# Interface changes in a nanobody against an Amylibacter YdhG-like protein

The target is a YdhG-like domain-containing protein from Amylibacter.

Target sequence: MKYPFSDPQIEQIFADFPSDSRLHLIELRQLIFSTGATLSHVSKIDECLRWGQPSYVSPIGTALRLGVPKSGGFGIFAHCQSNVISNFAQTFGTDFRFDGNRGVLFETREDIQPDKLCLLIKHALTYKLNRN

Starting nanobody, numbered sequentially along the chain: QVQLVESGGGLVQAGGSLRLSCAASGFTGSATYMHWYRQAPGKEREWVAAIISDGGITHYADSVKGRFTISRDNAKNTVYLQMNSLKPEDTAVYYCNVFGLDSSGLLFEYWGQGTQVTVSA

A model of the two together, with the target as the first chain:
Amino acid sequence: MKYPFSDPQIEQIFADFPSDSRLHLIELRQLIFSTGATLSHVSKIDECLRWGQPSYVSPIGTALRLGVPKSGGFGIFAHCQSNVISNFAQTFGTDFRFDGNRGVLFETREDIQPDKLCLLIKHALTYKLNRN
Amino acid sequence: QVQLVESGGGLVQAGGSLRLSCAASGFTGSATYMHWYRQAPGKEREWVAAIISDGGITHYADSVKGRFTISRDNAKNTVYLQMNSLKPEDTAVYYCNVFGLDSSGLLFEYWGQGTQVTVSA
């Protein structure tokens, strides 16, 4: 794994995800870290727990969270008071499914669409720079 | 419509220098990040350098630190990559990339068509 877990508690949470979502949530985690590696101000992404969910935030960004929504499948989430999900929905609304202004929802690996989703991730990781 | 046009590629001997340009047109907002990427034959595209429009802060991949310099000319809406002490391993198609939000809150990312850099031993 290119981005190994450093926190055993978070590693266990990923191991405990439903088997049909676990690998996809790991792929989303990988995409968060690989996207951040290309951003000059994102020198480190902090991986921690927020409300029981793996959370990812840079010093200049807003947090992204990974998890299994109540509807099943898997998702990526941001704080509803941020513009991360709403701007992404405005840009790609017909290409993805949303949980209001707080999440993007997926059923299958094909739903991820990494080339588009990386824009959501870039926005979140650099959030404080985009508020001009 | 937005266009990114790279130029300045070519054939150069090892130890030589090239300056790449990326001219941007058609923007309705400010790019937050401007990047150079490269792709060698048979390899994955890799990030090379970034410059942030806010503050002019620069960042480089380890493989090019000390040899490459990214810069910008806001009057010309152009980003440059000065490549010094070139090595055969730098041979690749170099791509310009911009990312940001427009004034309407729409996310954008644009790629140039690429310019070939070939470094002979």
């Amino acid at each position: 794994m290119k981005y190994p877990f450093s926190d055993p508690q978070i590693e266990q949470i990923f191991a405990d995800f439903p088997s049909d979502s676990r690998l996809h949530l790991i792929e989303l985690r990988q995409l968060i870290f690989s996207t951040g590696a290309t951003l000059s101000h994102v020198s480190k992404i902090d991986e921690c727990l927020r409300w029981g969910q793996p959370s990812y935030v840079s010093p200049i960004g807003t947090a992204l969270r990974l998890g299994v929504p109540k509807s099943g499948g898997f998702g990526i989430f941001a704080h509803c008071q941020s513009n991360v999900i709403s701007n992404f929905a405005q840009t790609f609304g017909t290409d993805f499914r949303f949980d209001g202004n707080r999440g993007v929802l997926f059923e299958t690996r094909e739903d991820i669409q990494p080339d588009k989703l990386c824009l959501l991730i870039k926005h979140a990781l650099t959030y404080k720079l985009n508020r001009n | 419509q937005v266009q990114l046009v790279e130029s300045g590629g070519g054939l150069v001997q090892a130890g030589g220098s090239l300056r790449l340009s990326c001219a941007a047109s058609g923007f309705t907002g400010s790019a937050t990040y401007m990047h150079w990427y490269r792709q060698a034959p048979g390899k994955e595209r890799e990030w090379v350098a970034a410059i942030i429009s806010d503050g002019g802060i620069t960042h480089y991949a380890d493989s090019v630190k000390g040899r490459f310099t990214i810069s910008r000319d806001n009057a010309k809406n152009t980003v440059y990559l000065q490549m010094n002490s070139l090595k055969p391993e730098d041979t690749a198609v170099y791509y310009c990339n911009v990312f940001g939000l427009d004034s309407s809150g729409l996310l954008f990312e644009y790629w140039g068509q690429g310019t070939q850099v070939t470094v002979s031993a």

All structures and shifts in binding are computed, and none is confirmed by experiment.

## CDR3 and the target helices

The first mutant is Leu101Thr/Ser104Glu. In the starting design, the initial baseline, Leu101 of CDR3 rests against target Asn87, His123 and Asn130, while Ser104 makes a backbone hydrogen bond to target Gln90. Predicted binding worsens sharply. No reliable complex emerges, so the cause can only be inferred: threonine may be too short to replace leucine, or the new charge may be poorly accommodated.

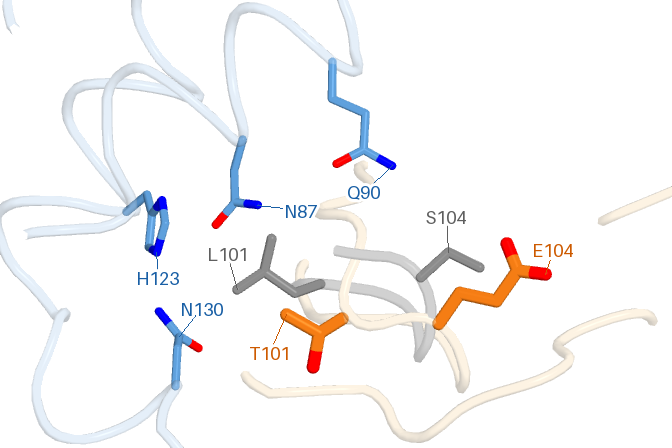
Leu101Thr/Ser104Glu laid onto the baseline pose, with old side chains gray, new ones orange, and target Asn87, Gln90, His123 and Asn130 blue. Here and below, any dashes link polar atoms that lie close in one sampled model; the text goes by what most predictions agree on, which may be fewer bonds.

In Ile57Pro/Leu107Pro, the CDR2 residue Ile57 initially touches target His41. Leu107 of CDR3 lies among target Phe88, Thr91, Leu119 and His123, with a backbone hydrogen bond to Thr91. Should these changes be made, recognition is expected to deteriorate severely. The binder's placement becomes uncertain. Proline restricts the backbone and lacks an amide hydrogen, which could disturb either loop.

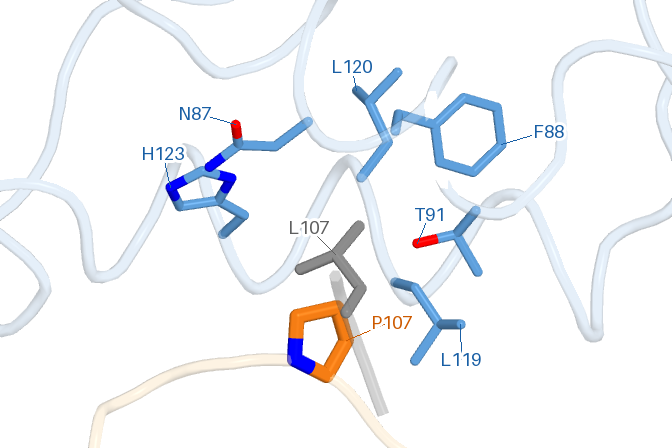
Leu107Pro beside target Phe88, Thr91, Leu119 and His123.

Phe99Glu/Leu106Pro alters CDR3 where Phe99 meets target Leu119, Lys122 and His123, and Leu106 meets target Gln90. The pair greatly destabilizes the modelled complex, leaving no dependable contacts. Glutamate probably substitutes poorly for a ring against target Leu119, despite the nearby lysine, and proline may also distort the loop.

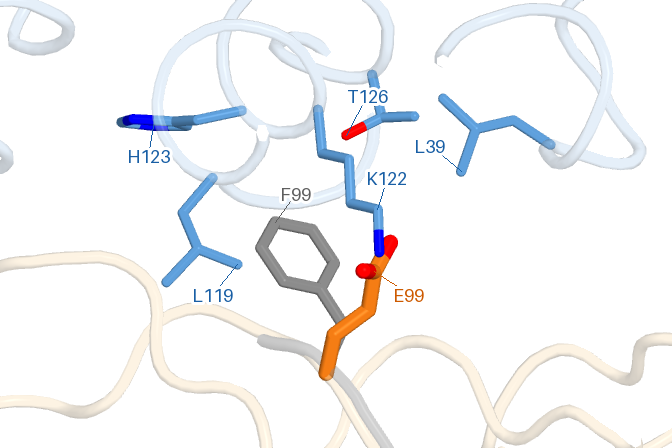
Phe99Glu laid onto the baseline pose, near target Leu119, Lys122 and His123.

Asp54Phe/Leu107Ile replaces a CDR2 aspartate with no lasting target contact and the leucine beside target Phe88 and Leu119. The computed verdict is strongly destabilizing, with no well-defined docking. Isoleucine branches nearer the backbone and may fit this site badly, although the added phenylalanine could also be responsible.

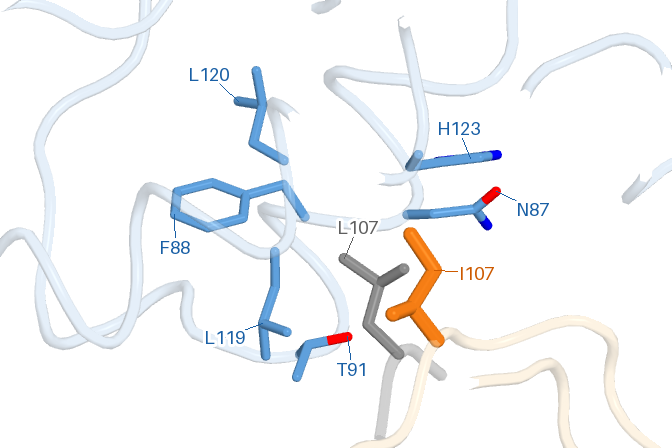
Leu107Ile laid onto the baseline pose, among target Phe88, Thr91, Leu119 and His123.

## CDR1, CDR2 and their neighbours

Tyr33Phe/Phe99Ile/Gly105Leu spans CDR1 and CDR3. Tyr33 contacts target Leu39, Ser40, Thr126 and Leu129, Phe99 lies along the helix bearing target Leu119, and the Gly105 backbone hydrogen-bonds to target Asn87. This binder is predicted to be far looser than the baseline. Its position is unresolved. Losing the ring at 99 or crowding the loop at 105 could explain this, and the effect of removing the tyrosine hydroxyl cannot be separated.

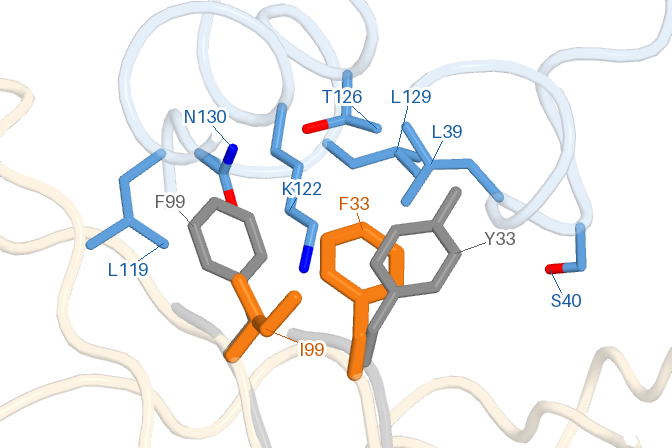
Tyr33Phe/Phe99Ile laid onto the baseline pose, with target Leu39, Ser40, Leu119, Lys122, Thr126 and Leu129.

Tyr33Thr/Ala50Ser/Ile52Ser changes the same tyrosine and, in CDR2, an alanine that grazes target Ser40 and an isoleucine against target His41. According to the model, affinity is probably about the same, and the baseline is retained.

The binder shifts. Thr33 and Ser52 make no lasting contact, and its Ile57 and His59 lose their packing against target His41 and Ser40. In exchange, Ser50 hydrogen-bonds to target Ser40, framework Trp47 leans on that serine, and framework Tyr37 bonds to the backbone of target Thr38. These gains plausibly offset the losses.

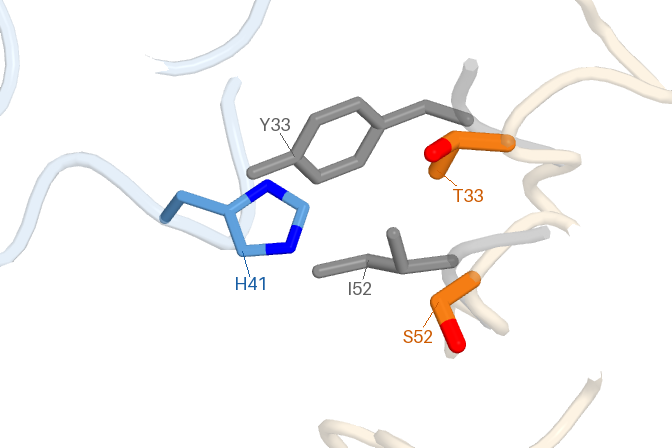
Tyr33Thr/Ile52Ser near target His41, with the old binder laid onto the new pose.

Thr32Ile/Ile57Glu replaces a CDR1 threonine that touches and hydrogen-bonds to target Asn130, along with the isoleucine beside target His41. Predicted binding improves, and this mutant becomes the baseline.

Ile32 gives up the hydrogen bond but lies against both target Leu129 and Asn130, while Glu57 adds a hydrogen bond to target His41. Binder Tyr33 trades target Ser40 for His41, Trp47 trades target Thr38 for Ser40, and Tyr37 bonds to the target's Thr38 backbone. Covering the nonpolar Leu129 may help, as may the new polar contacts, but neither change is tested alone.

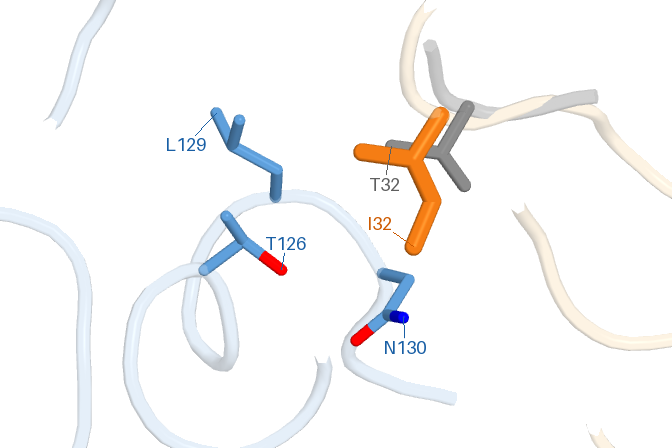
Thr32Ile beside target Thr126, Leu129 and Asn130.

Ser30Arg/Glu57Ile/His59Phe restores isoleucine at 57 and alters both CDR1 and CDR2. Ser30 has no persistent partner, whereas Glu57 and His59 both touch and hydrogen-bond to target His41, with His59 also meeting target Ser40. With these changes, recognition is expected to improve, and all three enter the baseline.

Arg30 hydrogen-bonds to the backbone of target Leu129, a residue that binder Ile52 now also touches. Phe59 rests against target His41, and Ile57 makes no lasting contact. The hydrogen bonds to His41 thus appear dispensable, perhaps because aromatic packing or arginine's reach compensates.

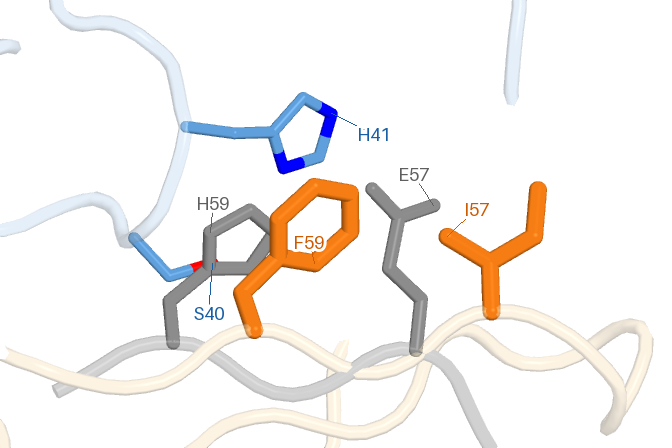
His59Phe/Glu57Ile beside target Ser40 and His41.

## The helical face around target Asn87 and Leu119

Ile32Val/Leu101Gly shortens the side chain against target Leu129 and Asn130 and removes the one against target Asn87. The pair greatly destabilizes the predicted complex, and no clear binding geometry remains. Both changes remove nonpolar surface, and glycine may additionally make CDR3 too flexible.

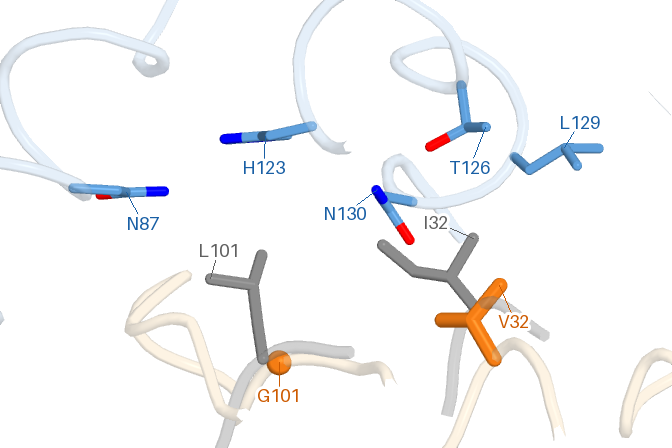
Ile32Val/Leu101Gly with target Asn87, His123, Leu129 and Asn130.

Phe59Trp/Leu101Arg/Leu107Tyr enlarges three side chains. Phe59 adjoins target His41, Leu101 adjoins target Asn87, and Leu107 sits among target Phe88, Leu119 and His123. The computed verdict is heavily destabilizing, without a trustworthy pose. Tyrosine may overfill the space at 107, though the tryptophan or arginine could equally interfere.

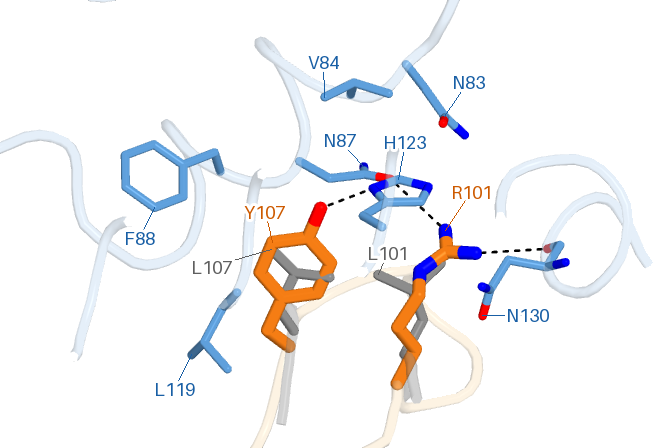
Leu107Tyr/Leu101Arg with target Asn87, Phe88, Leu119 and His123.

Ile52Gly/Phe99Thr/Ser104Thr affects the contact of Ile52 with target His41 and Leu129, that of Phe99 with target Leu119, Lys122 and His123, and the serine whose backbone bonds to target Gln90. The binder is predicted to be much looser than the baseline and cannot be placed reliably. Since a small residue at 52 is tolerated in an earlier combination, loss of the ring at 99 is the likelier cause, though this is unproven.

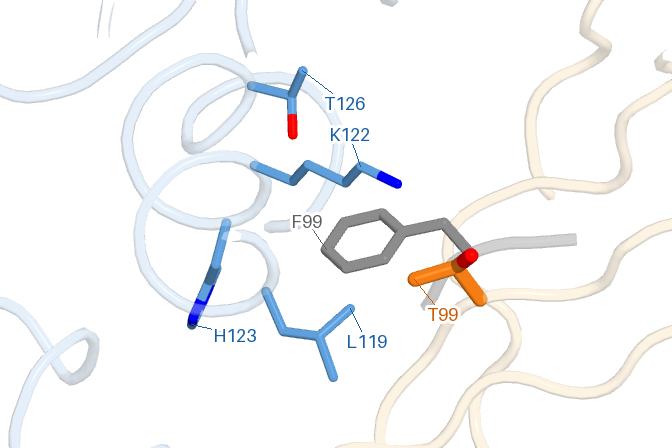
Phe99Thr facing target Leu119, Lys122, His123 and Thr126.

Gly105Asn/Leu107Gly changes residues whose backbones bond to target Asn87 and Thr91, respectively. According to the model, it probably lowers affinity greatly, and no settled interface appears. Glycine at 107 would leave target Phe88 and Leu119 without their leucine partner, while asparagine at 105 may crowd the loop.

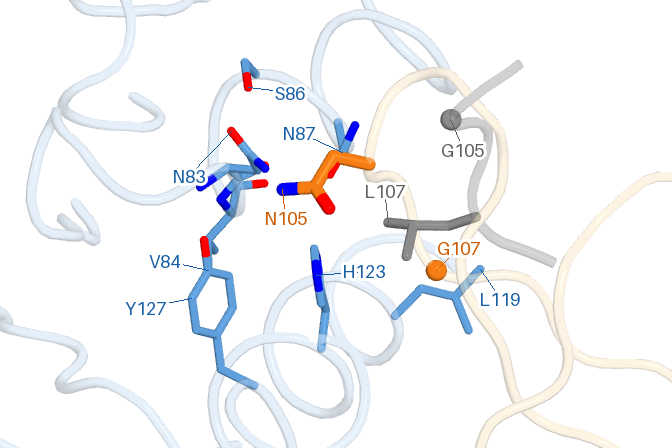
Leu107Gly/Gly105Asn laid onto the baseline pose, near target Asn87, Leu119 and His123.

Asp54Gly/Leu106Arg replaces the CDR2 aspartate, still without a steady partner, and the leucine lying against target Gln90 and Thr91. Predicted binding improves, and both changes pass into the baseline.

Arg106 keeps the same neighbours, and Gly54 remains unengaged. Framework Tyr37 and Trp47 gain packing against target Thr38 and Leu39, respectively, while the backbone bond from Ser104 to target Gln90 disappears. Arginine may suit this polar patch by packing with its long stem while keeping its tip solvated. Removing the aspartate could also matter, and the contacts do not settle the question.

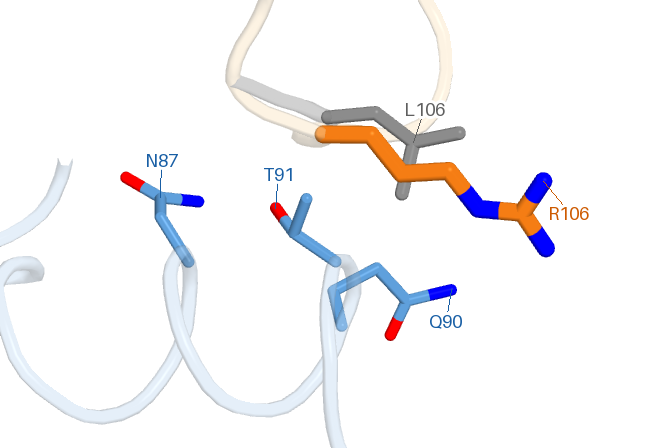
Leu106Arg beside target Asn87, Gln90 and Thr91.

Phe99Met/Leu101Tyr/Gly105Thr replaces the ring against target Leu119, Lys122 and His123, together with the leucine and glycine that meet target Asn87. The combination severely destabilizes the modelled complex, and its contacts cannot be assigned. Methionine is nonpolar but lacks a flat face, and extra bulk at 101 and 105 may push CDR3 away.

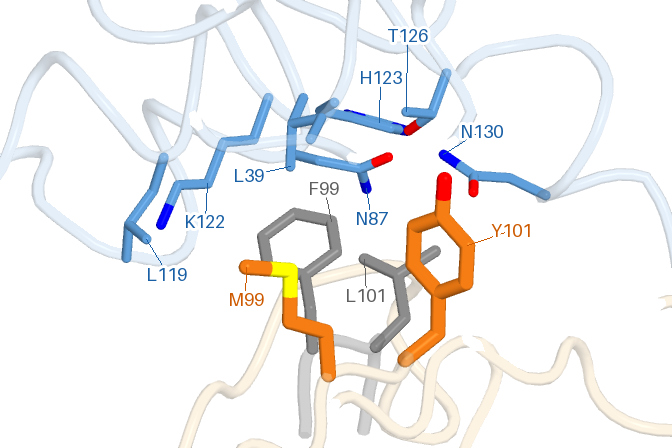
Phe99Met/Leu101Tyr laid onto the baseline pose, with target Asn87, Leu119, Lys122 and His123.

In Ala50Gln/Gly105Thr/Glu109Trp, the original alanine brushes target Ser40 and the glycine bonds to target Asn87. Glu109 of CDR3 touches target Leu119 and forms a salt bridge with target Lys122. The computed verdict is strongly destabilizing, with no convincing arrangement of the chains. Tryptophan cannot preserve the charge pair, but crowding at 50 or 105 is also plausible.

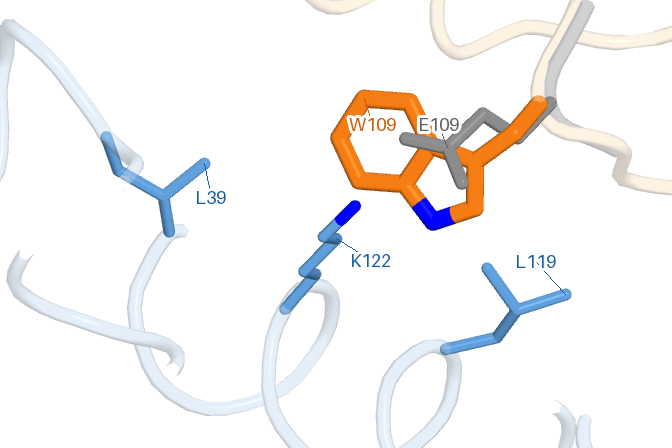
Glu109Trp laid onto the baseline pose, near target Leu39, Leu119 and Lys122.

## The interface as a whole

The best design carries Ser30Arg/Thr32Ile/Asp54Gly/His59Phe/Leu106Arg. It is predicted to bind far better than the starting nanobody, through a confidently modelled interface.

Final sequence: QVQLVESGGGLVQAGGSLRLSCAASGFTGRAIYMHWYRQAPGKEREWVAAIISGGGITFYADSVKGRFTISRDNAKNTVYLQMNSLKPEDTAVYYCNVFGLDSSGRLFEYWGQGTQVTVSA

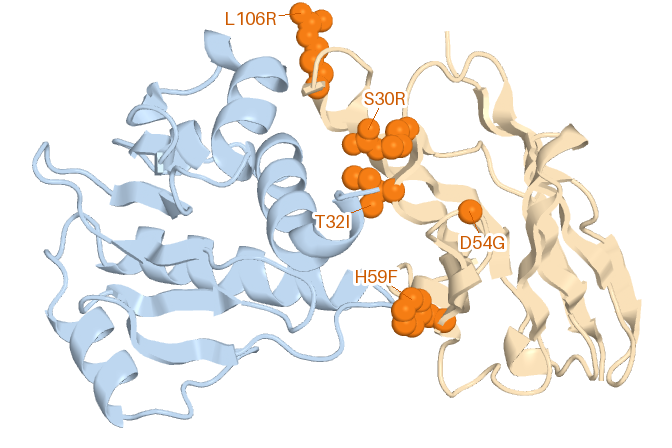
The final complex, with the target pale blue, the binder pale orange, and side chains that differ from the start as orange spheres.

Against the target helices, the predictions favor a largely preserved CDR3. This means an aromatic Phe99 and a nonpolar Leu107 around target Leu119 and His123, Leu101 and a compact Gly105 at target Asn87, and an acidic Glu109 opposite target Lys122. Position 106, facing polar residues, accepts arginine.

The other loops appear more adaptable. The favored design places nonpolar Ile32 and Ile52 against target Leu129, and aromatic Tyr33 and Phe59 against target His41. Binder His35, Tyr37 and Trp47 hold the target stretch from Thr38 to Ser40 through hydrogen bonds and packing. Arg30 and Gly54 are retained, but neither has a clear contact in the final model.

The predictions argue against the tested prolines, losing the ring at 99, resizing or reshaping the leucines at 101 and 107, adding a side chain at 105, and removing the charge at 109. Because every mutant combines changes, these cautions rest on combinations rather than on isolated effects.